Q: The target is a thioredoxin domain protein: MTVRLLDFHADWCGPCKTQDPILEEIQEDLGDAFELQKVNVDEEQDVANQYQVRSLPTLIIENDEGVVDRFVGVTQREDIEAALSEAGA

The starting binder is an antibody Fv: VH: QVQLVQSGAEVKKPGASVKVSCKASGYTFEGFYTNWMRQAPGQGLEWMGWILPYNGATTYADKFQGRVTFTLDTSISTAYMELSRLRSDDTAVYYCARDYSPYEPVLAYWGQGTLVTVSS VL: DVVMTQSPLSLPVTLGQPASISCRSSQSSSYNIEENYLHWYLQKPGQSPQLLIYLVFFRASGVPDRFSGSGSGTDFTLKISRVEAEDVGVYYCMQVYNDKDTFGQGTKLEIK

Folding the sequences together gives this model.
């Protein structure tokens, strides 16, 4: 079961900078359990549209069966970890 | 300049359906969420949902789920809202609006409104 | 379900005097501690609504600086420092939460 966390962001997005260290801490602790994919919406607009990303930051957690959870806005570690565990991480 | 031009007023009987159009110009239609709202006479605004023309994805407000359908004709940059099984309390002005940007959900550009009257 | 409560619902104001409108949400507008997805719209008589203030604080293009927004968490305020005749209309707050939009009931501002 491949677990991915998609982090939709942009260089102009201030709240994305608040989200980044939270994701870095999770990756340090659980990095072998999931793949972090950072998606810059200005460079990959088609990917952002595929996931209906309407605001930033948006986090999407998915596995081989599909999207497990999504979060809009800066999301705290405990909510992200719960969703990663649900996805099989 | 961004413009949203809606279809004209309609009079309907209870039990019928209505389809309101919203023709967009001045921007890349596929790249921006189109929102729908309504306003009953003397009442406040209600959000009905949005459609993303890129792929036809929709979200409907719970109150309208099962009665409203958003569709598109991208060849003429037009969004449609169809409301079925009309009741007298569906009498309202219906608005389309576009978000400010693809990633900032702010209703920045509004159509002129379409009055739908439901009466027996 | 988000519930937006505006107060007052009717606001008669003397020309040149300040006005203040409150908006309370049953939910924070996002998980972002530093941002709130709360906006203000003005609907002048016979017109479509127009954006007035976005992200709590920022005036939309062309909006005079006598309009200001403030607030955080669930409590937000729109202020008009000196009401002019053109300010007549219905003011709505709106919150975006989980990609869904919810309007307040509206506040009708009139010149008395």
């Amino acid at each position: 079961m491949t677990v991915r966390l998609l982090d939709f962001h942009a260089d102009w997005c201030g709240p994305c900078k608040t989200q980044d260290p939270i994701l870095e801490e999770i990756q340090e602790d659980l990095g072998d359990a999931f793949e972090l994919q950072k998606v810059n919406v200005d460079e990959e607009q088609d990917v952002a549209n595929q996931y209906q990303v309407r605001s930033l930051p948006t986090l999407i957690i998915e596995n081989d069966e599909g999207v497990v959870d999504r979060f809009v806005g800066v999301t705290q570690r405990e909510d992200i970890e719960a969703a990663l565990s649900e996805a099989g991480a | 300049q961004v413009q949203l031009v809606q279809s004209g007023a309609e009079v309907k009987k209870p039990g019928a359906s209505v389809k309101v159009s919203c023709k967009a110009s001045g921007y890349t239609f596929e790249g921006f969420y189109t929102n729908w709202m309504r306003q009953a006479p003397g009442q406040g605004l209600e959000w009905m949902g949005w459609i993303l023309p890129y792929n036809g994805a929709t979200t409907y407000a719970d109150k309208f789920q099962g009665r409203v359908t958003f569709t598109l004709d991208t060849s003429i940059s037009t969004a449609y809202m169809e409301l079925s099984r009309l009741r007298s309390d569906d009498t309202a002005v219906y608005y389309c609006a576009r978000d400010y940007s693809p990633y900032e959900p702010v209703l920045a550009y509004w159509g002129q409104g379409t009055l739908v009257t439901v009466s027996s | 379900d988000v519930v937006m409560t505006q107060s007052p619902l009717s606001l008669p104001v003397t020309l040149g005097q300040p006005a203040s409108i409150s908006c309370r949400s049953s939910q924070s507008s996002s998980y972002n501690i530093e941002e709130n997805y709360l906006h203000w719209y003005l609907q002048k008589p016979g017109q479509s609504p127009q954006l007035l203030i976005y992200l709590v604080f920022f005036r939309a293009s062309g909006v005079p600086d006598r309009f200001s927004g403030s607030g955080s968490g669930t409590d937000f305020t729109l202020k008009i420092s000196r009401v002019e005749a053109e300010d007549v209309g219905v003011y709505y707050c709106m919150q975006v939460y989980n990609d869904k939009d919810t309007f307040g009931q509206g506040t009708k501002l009139e010149i008395k």

How does it sit on the target?

A: All structures and binding changes here are computed predictions, not observations. Numbering runs sequentially along each chain; H: and L: mark the binder's heavy and light chains, and unprefixed residues are the target's.

The Fv gathers around the loop from Q52 to L56. There R54 forms salt bridges with H:D99 and L:D101, and hydrogen bonds with H:N35 and the backbone of L:D99. H:Y103 in CDR-H3 lies among W12, V41, A48, V53 and L56. CDR-H2 meets the helix carrying D46 and N49, while CDR-L1 reaches P15, F71 and G73.

Q: L:Y31 rests against F71 and G73. After L:Y31D, how well does this binder bind?

A: Probably about as well as before, so the starting design remains the reference, meaning the best so far. The aspartate only grazes D79, which suggests the ring's packing adds little.

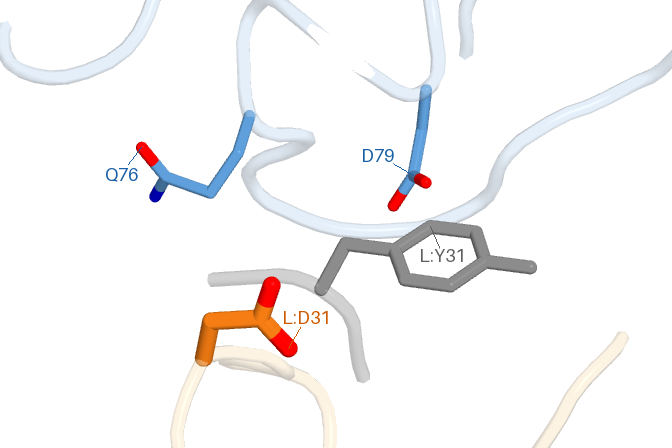
L:Y31D near Q76 and D79, with the old binder laid onto the new pose, the old side chain gray, the new one orange and target residues blue. Dashes in these pictures mark polar contacts in a single prediction; only those that persist from model to model count as bonds in the text.

Q: H:D99, in CDR-H3, pairs with R54. Would H:D99E make a stronger or a weaker candidate?

A: Weaker, by prediction, and no reliable pose emerges. The charge is unchanged, so the extra methylene may misplace the carboxylate.

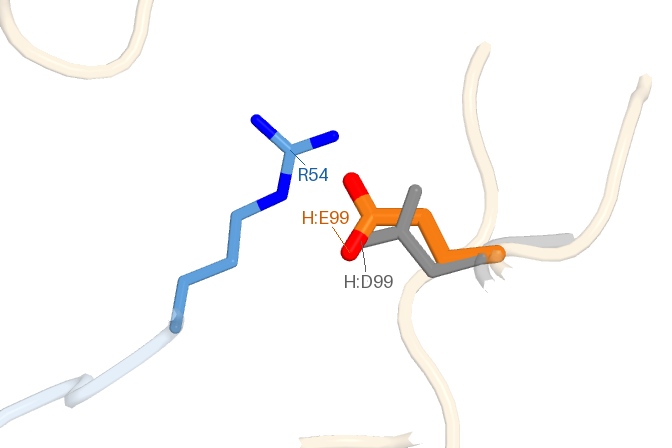
H:D99E beside R54, with the variant laid onto the reference pose.

Q: H:N55, in CDR-H2, brushes N49, Q50 and Q52. Does H:N55G favour or disfavour binding?

A: It is predicted to disfavour binding, and the placement becomes uncertain. Such light contacts hardly explain that, though glycine may loosen the loop.

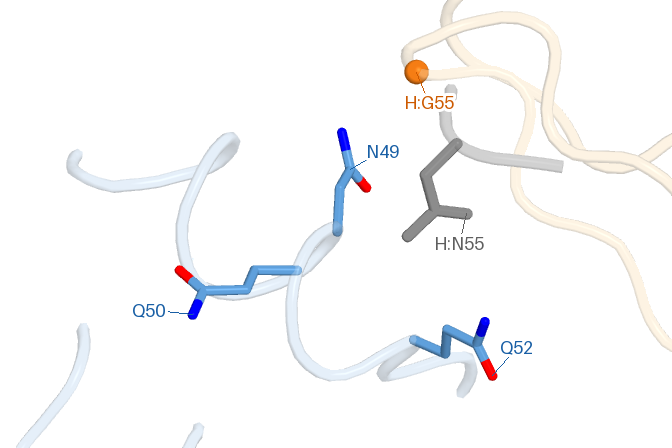
H:N55G with N49, Q50 and Q52.

Q: H:Y33 hydrogen-bonds to the backbone of Q52 and V53 and leans on R54, H:P105 meets R54 and S55, and L:E35 touches P15. Should I expect H:Y33W + H:P105M + L:E35D to leave binding intact, or change it?

A: Expect a change for the worse, with no dependable structure. Larger side chains may crowd R54, but the mutations cannot be judged separately.

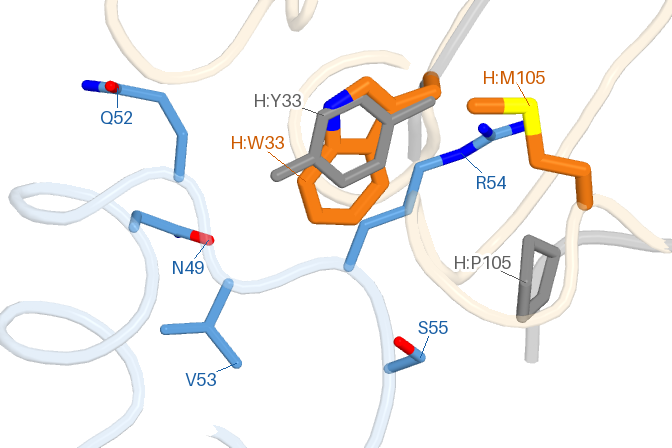
H:Y33W + H:P105M near N49 and Q52 to S55, laid onto the reference pose.

Q: H:Y54 lies against D46 and N49, L:Y31 against F71 and G73, and L:N32 skims V74. How well does the Fv bind after H:Y54T + L:Y31W + L:N32W?

A: Probably less well. The new contacts are unresolved; threonine may cover less of the helix, or adjacent tryptophans may overfill CDR-L1.

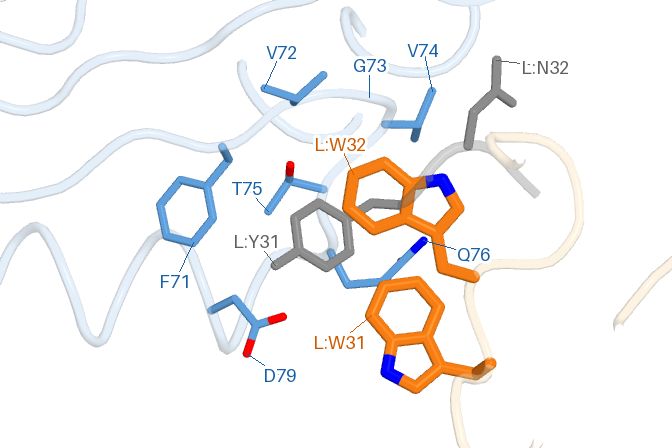
L:Y31W + L:N32W near F71 to Q76 and D79, laid onto the reference pose.

Q: H:Y33 holds the stretch from Q52 to R54, H:A57 touches Q52, and L:E35 meets P15. Is H:Y33P + H:A57L + L:E35L a stronger or a weaker candidate?

A: Weaker, the prediction suggests, without settling on a pose. One possible cause is proline, which removes the ring and constrains the CDR-H1 backbone.

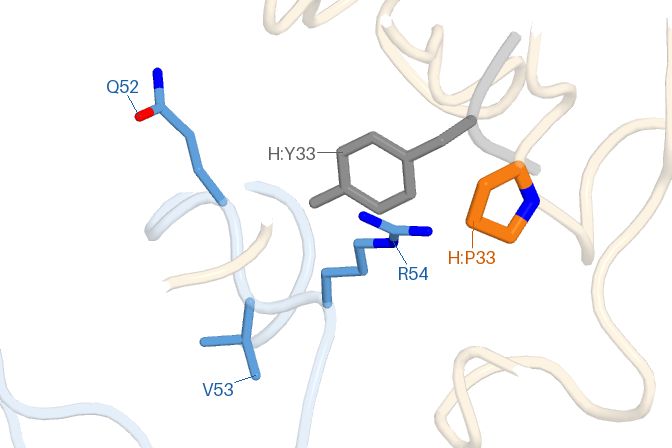
H:Y33P with Q52, V53 and R54.

Q: H:Y54 covers D46 and N49, L:N32 just reaches V74, and L:E35 sits by P15. Comment on H:Y54N + L:N32V + L:E35M.

A: This step is computed to disfavour binding. There is no trustworthy geometry to explain it, though lost aromatic packing on the helix could contribute.

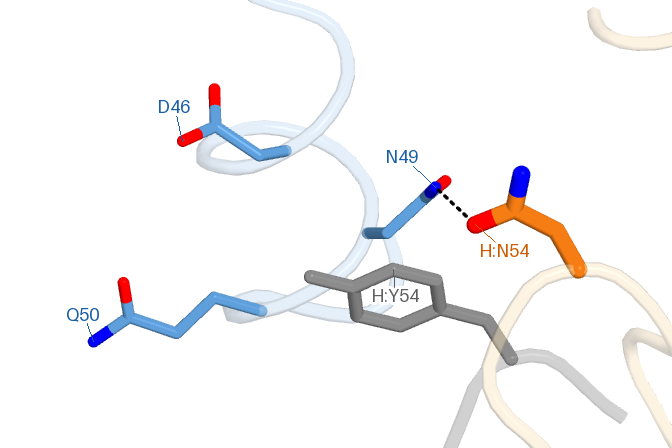
H:Y54N with D46, N49 and Q50.

Q: H:N35 bonds to R54, H:Y54 meets D46 and N49, and H:Y103 occupies the patch around W12 and V53. Would H:N35D + H:Y54A + H:Y103I leave binding intact?

A: It is expected to worsen it, leaving the docking unclear. Replacing both rings with smaller side chains may cost more than another negative charge near R54 could repay.

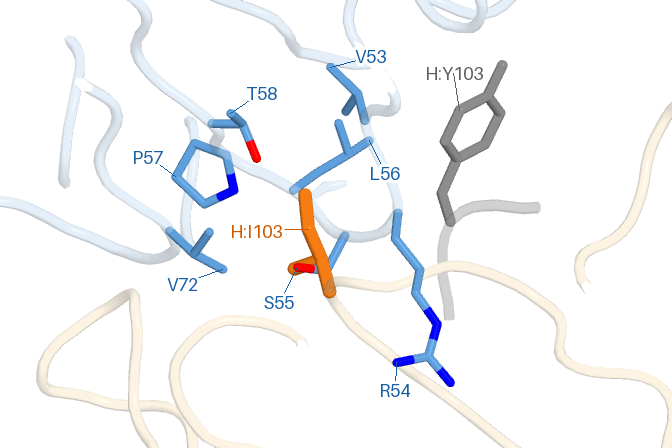
H:Y103I near V53 to T58 and V72, laid onto the reference pose.

Q: H:Y103 contacts W12, V41, A48, V53 and L56. After H:Y103F alone, how well does the binder bind?

A: Probably far better, and this becomes the reference. Phenylalanine keeps those neighbours and adds Q45. Elsewhere, H:Y33 gains packing against V53, H:Y54 against Q50, and L:D99 against R54. The patch is largely nonpolar, so it likely suits a ring with no hydroxyl to strip of water and bury.

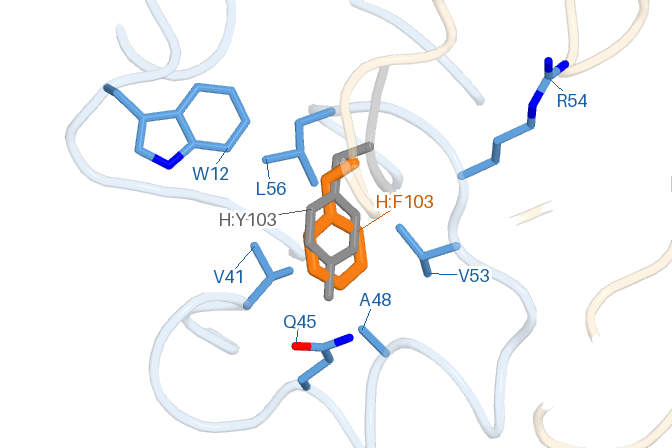
H:Y103F among W12, V41, Q45, A48, V53, R54 and L56.

Q: In this reference, H:Y33 bonds to the backbone of Q52 and V53 and rests on V53 and R54. L:Y31 now touches D79, and L:S29 has no lasting contact. Would H:Y33F + L:S29L + L:Y31D be stronger or weaker?

A: Weaker, as modelled. H:F33 lies along Q52 to R54 without the hydrogen bonds, L:D31 meets G73 and bonds to the V74 backbone, and L:L29 stays free. Some contacts form elsewhere, including a backbone bond from H:E104 to R54, but H:F103 and H:E104 lose W12, and L:Y37 loses its packing on S55. Those losses may explain the decline, though no single mutation can be blamed.

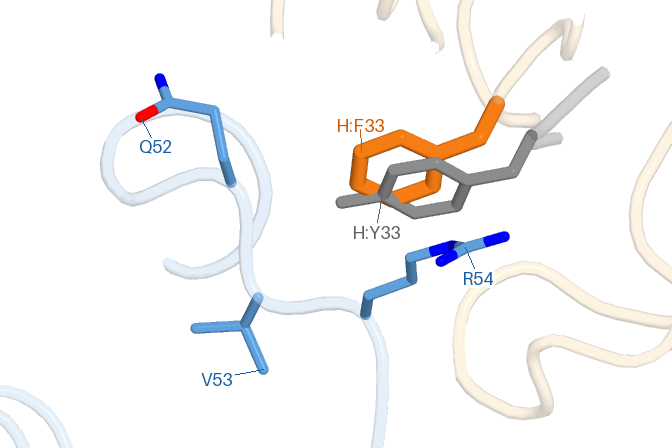
H:Y33F beside Q52, V53 and R54.

Q: L:S30, in CDR-L1, has no regular partner on the target. Does L:S30L favour or disfavour binding?

A: Neither, by prediction, so the reference stands. Leucine finds no stable partner either, which probably explains the indifference.

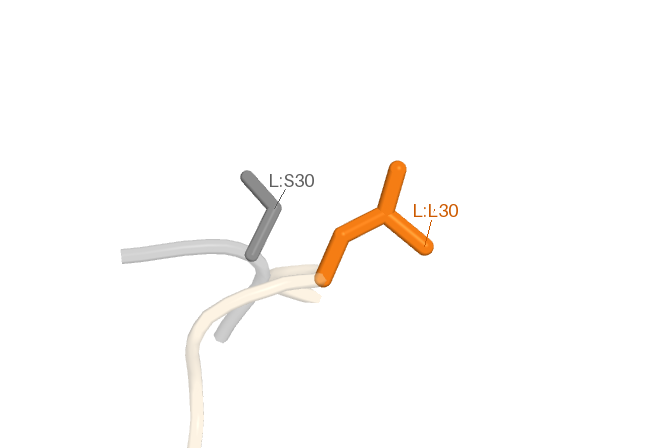
L:S30L, with no target residue close enough to draw.

Q: H:L52, in CDR-H2, sits against N49. Should I expect H:L52F to change binding?

A: Yes, expect it to be far worse. The ring still meets N49, and H:N55 gains a hydrogen bond to Q52, but H:Y33 loses its hold on V53 and L:D99 its packing against R54. The added bulk may push the binder out of register with the central loop.

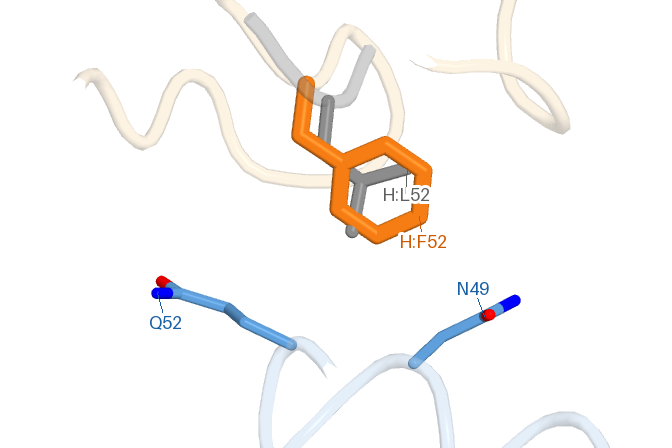
H:L52F with N49 and Q52.

Q: H:Y54 spans D46, N49 and Q50, H:F103 fills the nonpolar patch, and L:Y31 touches D79. How good is binding after H:Y54Q + H:F103M + L:Y31H?

A: Probably far poorer, with no convincing arrangement of the complex. Flexible side chains may be poor substitutes for the heavy-chain rings, although this step isolates neither.

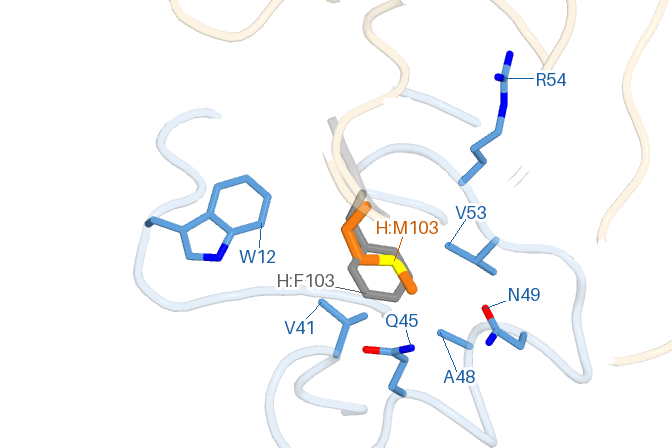
H:F103M among W12, V41, Q45, A48, N49, V53 and R54.

Q: H:Y33 bonds to the Q52 and V53 backbone and lies against V53 and R54, while L:S30 and L:N36 make no sustained contact. Would H:Y33F + L:S30L + L:N36T be a stronger or a weaker candidate?

A: Far stronger, by prediction, and it becomes the reference. H:F33 packs along Q52, V53 and R54, L:L30 grazes V74, and L:T36 has no steady partner. H:L52 gains Q52, while L:Y37 loses its hydrogen bond to the L56 backbone.

These contacts do not explain so large a gain. H:Y33F also appears in a losing combination, and L:S30L alone is neutral. L:N36T might reshape CDR-L1, but the credit belongs to the set.

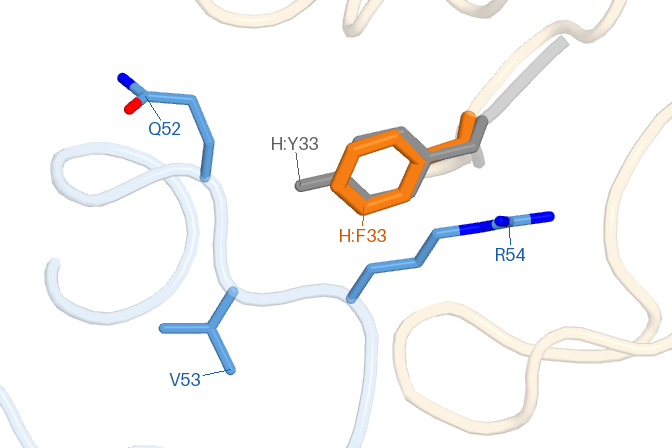
H:Y33F against Q52, V53 and R54.

Q: L:E35 rests on P15. Comment on whether L:E35Q favours or disfavours binding.

A: It is predicted to do neither, and the reference is kept. The similarly shaped glutamine also rests on P15, so the charge seems unimportant there.

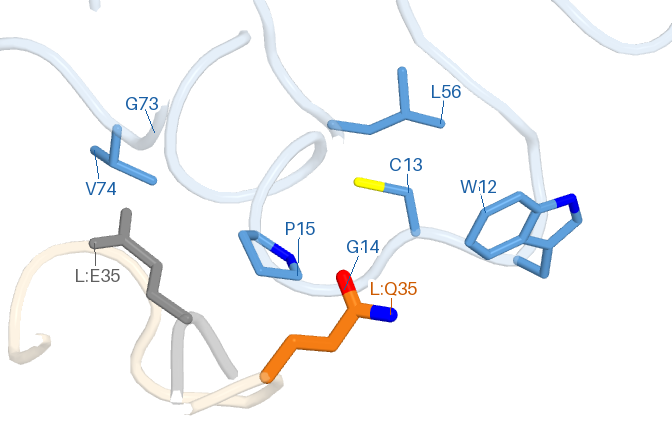
L:E35Q near W12 to P15, L56, G73 and V74.

Q: Which design is best overall?

A: The one carrying H:Y33F + H:Y103F + L:S30L + L:N36T, predicted to bind far better than the start, with a confidently modelled interface: VH: QVQLVQSGAEVKKPGASVKVSCKASGYTFEGFFTNWMRQAPGQGLEWMGWILPYNGATTYADKFQGRVTFTLDTSISTAYMELSRLRSDDTAVYYCARDYSPFEPVLAYWGQGTLVTVSS VL: DVVMTQSPLSLPVTLGQPASISCRSSQSSLYNIEETYLHWYLQKPGQSPQLLIYLVFFRASGVPDRFSGSGSGTDFTLKISRVEAEDVGVYYCMQVYNDKDTFGQGTKLEIK

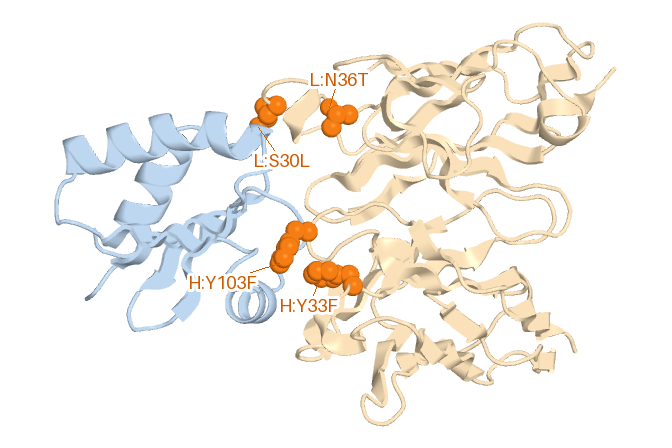
The whole final complex, with the target pale blue, the binder pale orange and side chains that differ from the start as orange spheres.

Q: What does this target want from a binder?

A: The predictions favour enclosing R54, with aspartates at H:99 and L:101, hydrogen bonds from H:N35 and the L:D99 backbone, and packing from H:F33, H:W50 and H:P105. The clearest gain is phenylalanine at H:103, a purely nonpolar ring for the patch of W12, V41, A48, V53 and L56. At H:33, phenylalanine serves without the tyrosine's hydrogen bonds, at least alongside L:S30L + L:N36T.

Along the helix, they favour keeping H:L52, H:N55 and probably H:Y54, which is only ever replaced in combinations. CDR-L1 is more tolerant, accepting single mutations at L:30, L:31 and L:35 with little predicted change.

They argue against a longer acid at H:99, a bulky ring at H:52 and glycine at H:55, and, less certainly, against giving up the aromatic rings at H:54 and H:103.